# Side-chain swaps in a minibinder against a putative dehydratase

The target was the putative pterin-4-alpha-carbinolamine dehydratase from Thalassolituus.

Target sequence: MRRRLSDQELRQALSELSQWHTQLIDEAQSLTRSYPFKNFMAALTFANRIGELAESANHHPQLNVQWGRLDIFWWSHDVGGISTSDVDLARASDALFNTL

Starting binder sequence: MSRRREVSRDGFRVIVDAERISANLIDATIDLIKPSGRRLRLVYVIPDGRFPDPNDPYVPLQFARVDGYIFDIRISRDLRIRIDIRPAR

Nothing was measured experimentally; all structures and binding effects were computational predictions.

## The binder's fourth strand

The first variant combined the binder swaps K34T and L42T. K34 had formed a salt bridge with target E27, while L42, on the fourth strand, had rested against target T22 and L24. The predicted consequence was greatly weakened binding, and the starting sequence remained the working design. No reliable bound arrangement emerged, but threonine plausibly replaced neither lysine's charge nor leucine's nonpolar reach.

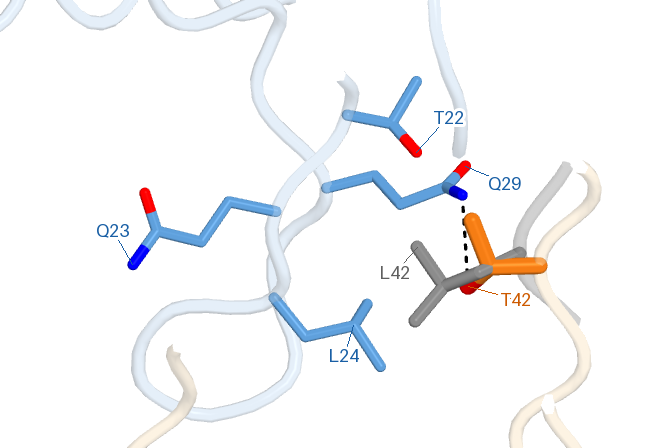
Binder swap L42T beside target T22, Q23, L24 and Q29, with the old side chain gray, the new one orange and target residues blue. Here and below, any dashes link polar atoms that lie close in one sampled model; the text goes by what most predictions agree on, which may be fewer bonds.

V45D and R50Q altered a valine lying against target helix residues R11, L14 and S15, and a loop arginine grazing target H21. With both present, the binder's hold was predicted to loosen sharply. The complex could not be modelled with confidence, perhaps because burying a carboxylate beside target L14 was costly.

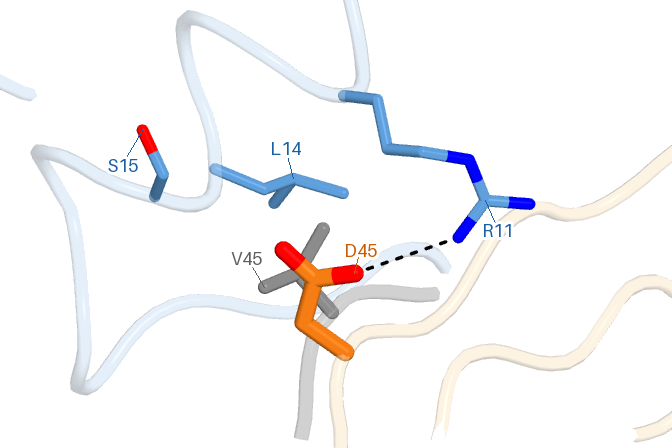
Binder swap V45D beside target R11, L14 and S15.

V43H was paired with V45A, which shortened the same valine. V43 had nestled against target D7 and R11, with a backbone hydrogen bond to target T22. Modelling suggested that the binder lost much of its affinity. Its placement became uncertain; a larger polar ring and a smaller methyl group may together have spoiled the fit against the helix.

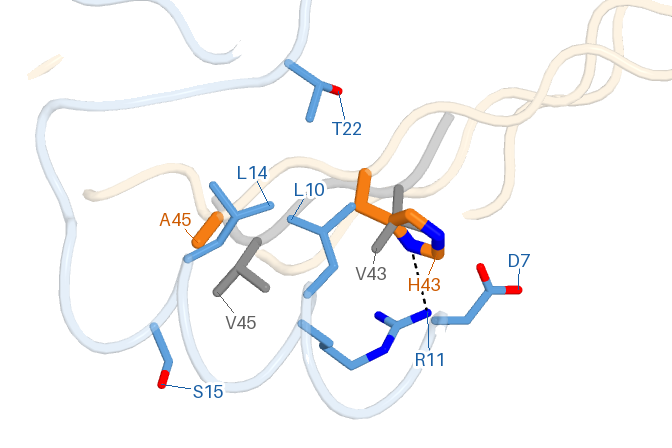
Binder swaps V43H and V45A beside target D7, L10, R11, L14, S15 and T22.

R41N and V43Y changed that helix-facing position and an arginine that had made a salt bridge with target D7 and a backbone hydrogen bond to target Q29. Under these swaps, computed affinity fell steeply. No dependable pose remained, and either lost charge pairing or crowding by tyrosine could have been responsible.

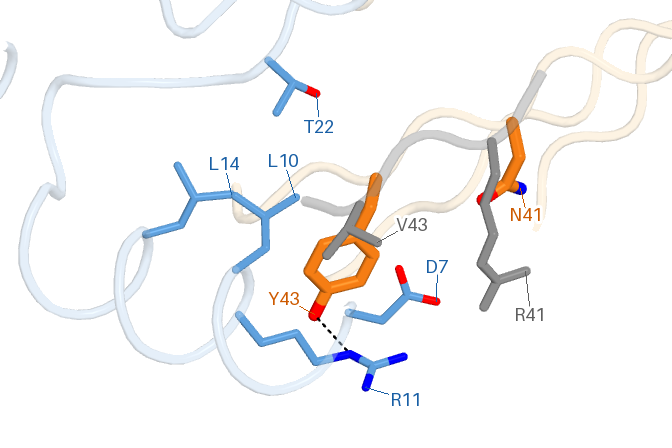
Binder swaps V43Y and R41N beside target D7, L10, R11, L14 and T22.

S22D, at a position without lasting target contact, accompanied V43R at the valine touching target D7 and R11. The complex was expected to form far less readily. Its geometry was unresolved, although a long cation seemed poorly suited to a site beside target R11.

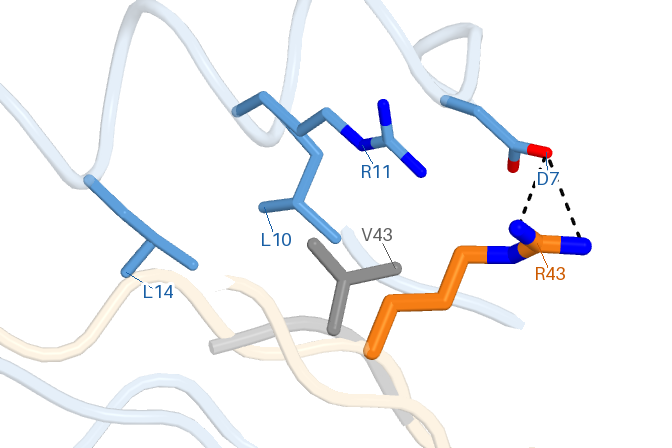
Binder swap V43R beside target D7, L10, R11 and L14.

V43R was also combined with L42I, which reshaped the side chain against target T22 and L24. The predicted affinity trailed far behind that of the working design, again without a credible pose. The shared arginine was the likeliest cause, though it was never tested alone.

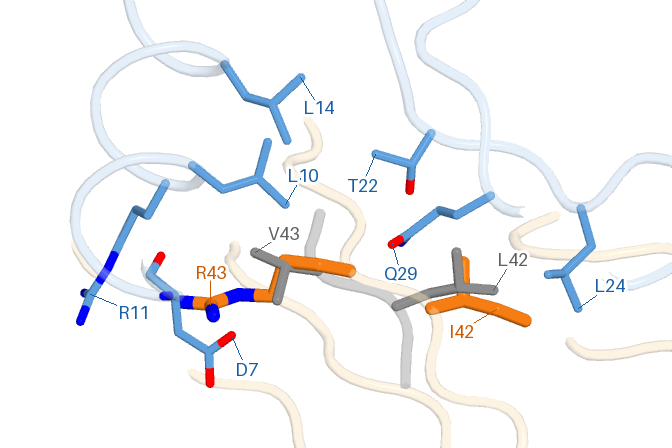
Binder swaps V43R and L42I beside target D7, L10, R11, L14, T22, L24 and Q29.

## Around target R11, T22 and E27

D27E and P47D changed an aspartate that lay against target R11 in a salt bridge and a proline that brushed target S18. The computed consequence was weakened binding. E27 of the binder kept the bridge, and D47 found no lasting partner. Binder T29 and Y44 lost their hydrogen bonds to target R11, which now lay near the like-charged binder R41, suggesting that the longer acid had displaced it.

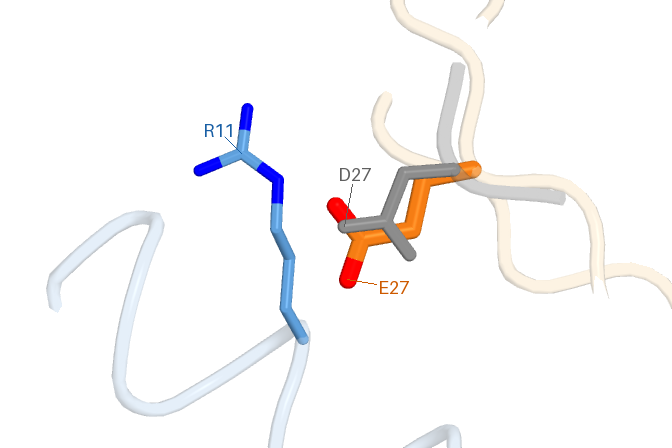
Binder swap D27E beside target R11.

V45M lengthened the side chain against target R11, L14 and S15, while D67N neutralized a loop acid near target E27. With these swaps present, the modelled hold loosened. N67 only skimmed target E27, and M45 kept target R11 and L14 but lost S15. Target R11 again lost its backbone hydrogen bond with binder Y44 and neared binder R41. Poorer helix packing may have outweighed any relief of repulsion.

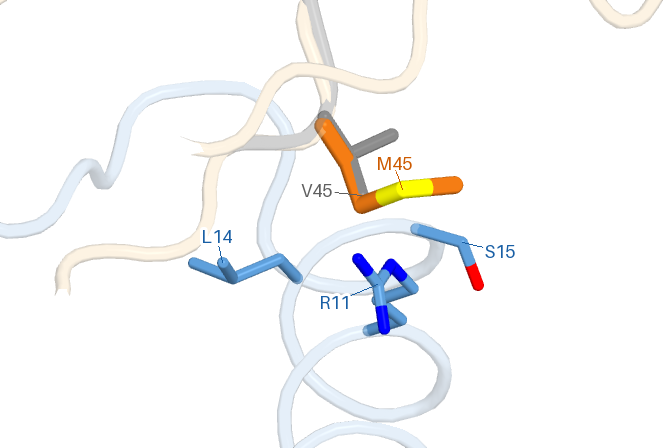
Binder swap V45M beside target R11, L14 and S15.

Y44E and D67G replaced a tyrosine with a backbone hydrogen bond to target R11 and the same acid near target E27. Modelling suggested that the binder gained affinity, and this variant became the working design. E44 kept the backbone bond, lay against target H21 and hydrogen-bonded to the backbone of target T22; G67 made no lasting contact. Binder L42 also reached target Q29, and binder R50 bonded to the backbones of target S18 and W20. Both the added contacts and the removal of repulsion could have contributed.

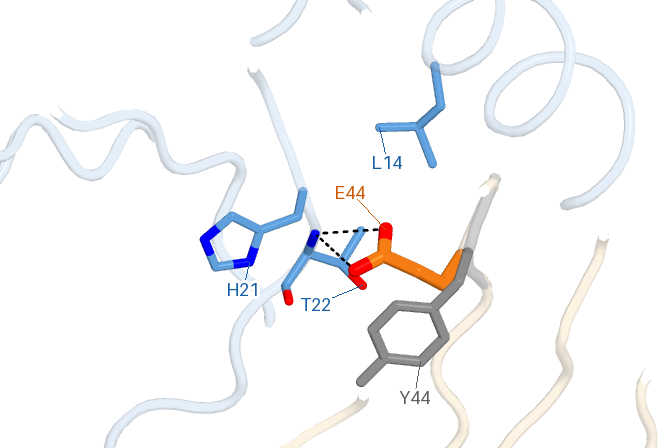
Binder swap Y44E beside target L14, H21 and T22.

D27N and K34R altered the salt-bridge partners of target R11 and E27, respectively. Under this pair, predicted affinity went down. N27 still touched target R11 but lacked the charge, R34 kept its bridge without lysine's close packing, and binder L40 slipped off target L24. Several small losses probably added up.

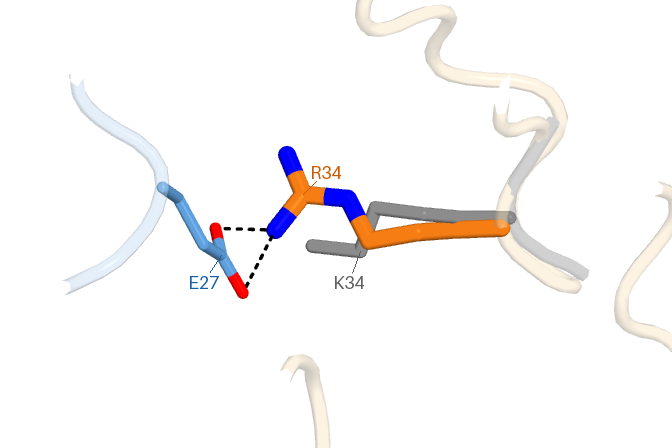
Binder swap K34R beside target E27.

E44Y restored tyrosine at the position engaging target H21 and T22. With it came Q62V, replacing a glutamine hydrogen-bonded to target Q23 and the backbones of target T22 and L24. The complex was predicted to form much less readily. Y44 merely grazed target L14 and T22, and V62 scarcely reached target L24. Target R11 also lost its bonds to binder A28 and T29. This edge of the target strand apparently favored flexible polar partners.

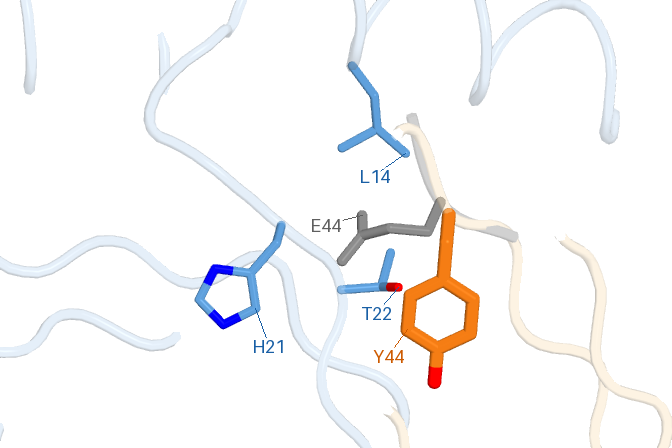
Binder swap E44Y beside target L14, H21 and T22.

L25Y and L40R replaced two leucines, the first just touching target S15 and the second covering target L24 and E27. The computed affinity fell far short of the working design's. Y25 hydrogen-bonded to the backbone of target S15, and R40 formed a hydrogen bond and a salt bridge with target E27. However, binder R38 lost its own bridge there, so the variant seemed to have exchanged one ion pair for another while giving up nonpolar contact with target L24.

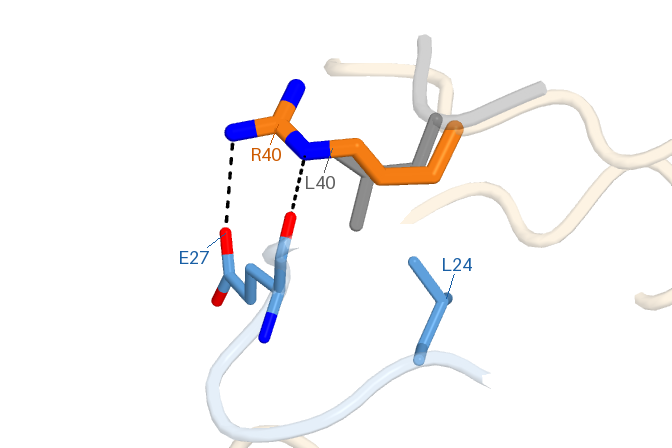
Binder swap L40R beside target L24 and E27.

R41K and V45Y changed the partner of target D7 and Q29 and the valine against target R11, L14 and S15. Much weaker binding was the predicted consequence. Both new residues kept those contacts, but binder A28 and E44 lost their backbone bonds to target R11, and binder V43 left target L10. The bulky ring may have wedged the binder away from the helix.

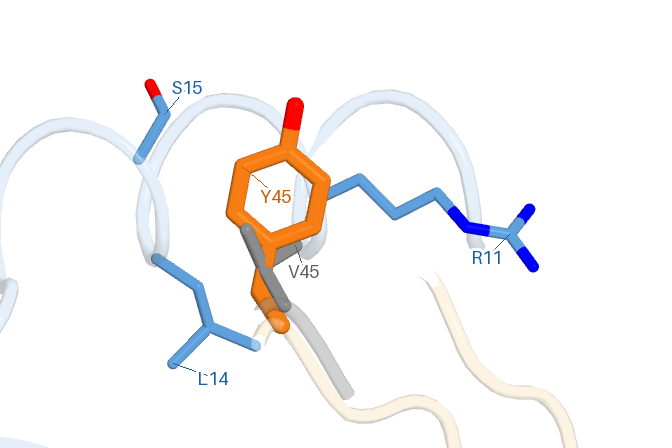
Binder swap V45Y beside target R11, L14 and S15.

## The binder's fifth strand and its neighbors

L25Q and A64T changed the leucine brushing target S15 and a fifth-strand alanine resting on target L24. With both present, the hold was predicted to tighten, and this variant became the working design. Q25 still only brushed target S15, whereas T64 kept the packing and added a hydrogen bond to the backbone of target L24. That bond offered a plausible explanation, although the swaps were not separated. Binder D27 lost its salt bridge to target R11, suggesting that this pairing was not essential.

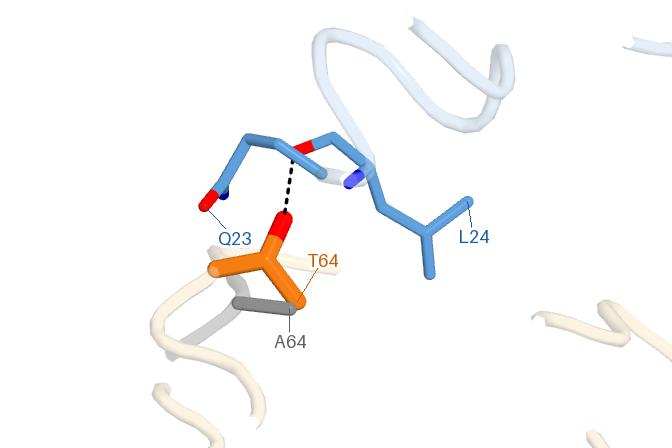
Binder swap A64T beside target Q23 and L24.

P60L, at a position without steady target contact, came with Q62N, which shortened the glutamine bonded to target T22, Q23 and L24. Modelling suggested a loss of affinity. L60 remained unengaged and N62 only grazed target Q23. Binder L42 gained contact with that residue, but binder F63 lost its backbone bond to it, and packing on target L24 and E27 thinned. Asparagine was probably too short to sustain the network.

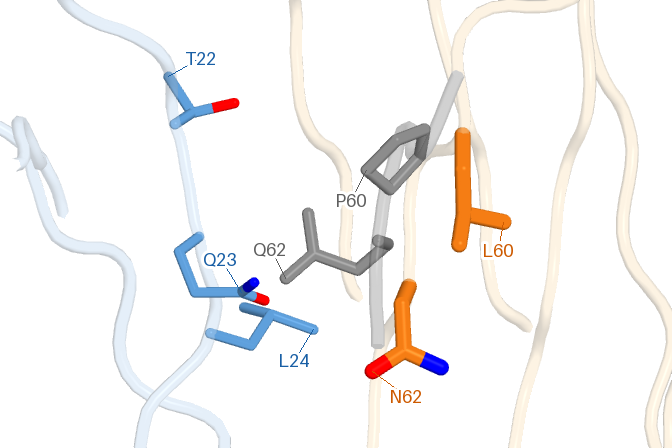
Binder swaps Q62N and P60L, shown with target T22, Q23 and L24.

R41D reversed the charge paired with target D7, and E44Y replaced the glutamate engaging target H21 and T22. Under these swaps, computed affinity dropped sharply. D41 and Y44 retained only their backbone bonds, to target Q29 and R11, respectively. Binder D27 regained its salt bridge, but binder T29, V43 and R50 each lost contact with a target partner. An acid facing target D7 and the loss of glutamate's hydrogen bonds were both likely liabilities.

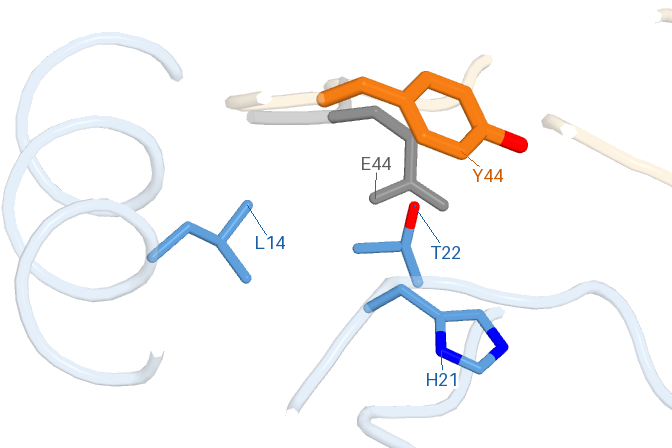
Binder swap E44Y beside target L14, H21 and T22.

F63H and R80N changed a residue with a backbone hydrogen bond to target Q23 and an arginine with no lasting target contact. The complex was expected to form about as readily, and the working design was kept. H63 preserved the bond and N80 stayed unengaged, consistent with a backbone interaction that depended little on the side chain.

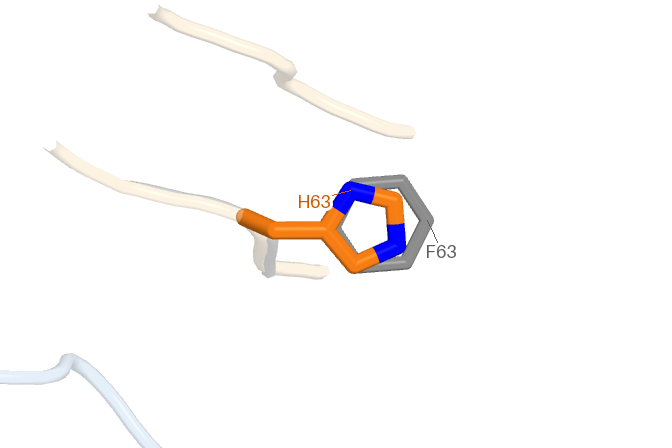
Binder swap F63H, with no target residue near enough to be drawn.

## The interface as a whole

The best design carried L25Q, Y44E, A64T and D67G, and its predicted binding was far better than that of the starting binder.

Final binder sequence: MSRRREVSRDGFRVIVDAERISANQIDATIDLIKPSGRRLRLVEVIPDGRFPDPNDPYVPLQFTRVGGYIFDIRISRDLRIRIDIRPAR

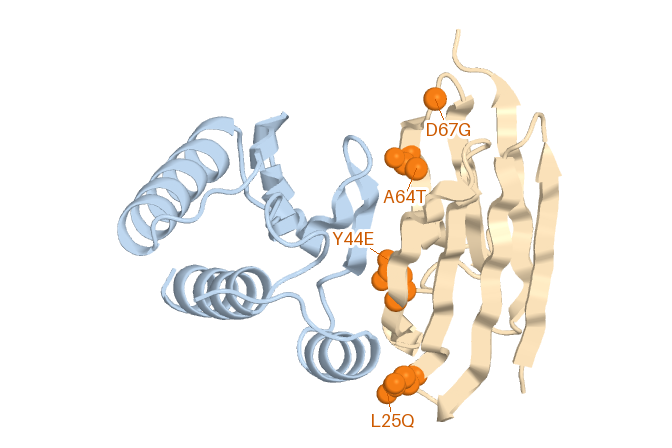
The whole final complex, with the target pale blue, the binder pale orange and side chains differing from the start as orange spheres.

Because swaps always came in pairs, the preferences of single positions remained inferences. The predictions favored an interface centered on the binder's fourth strand, with compact valines at 43 and 45 against the target helix and leucines at 40 and 42 over target L24. Along target T22 to L24, they favored polar side chains able to reach the backbone: glutamate at binder position 44, glutamine at 62 and threonine at 64.

Around this core, they favored a cation at binder position 41 facing target D7, binder K34 and R38 facing target E27, and binder D27 and T29 beside target R11, with uncharged glycine at binder position 67. They argued against bulk or charge at binder positions 43 and 45, polar replacements for the leucines at 40 and 42, a shorter side chain at 62 and a return to tyrosine at 44.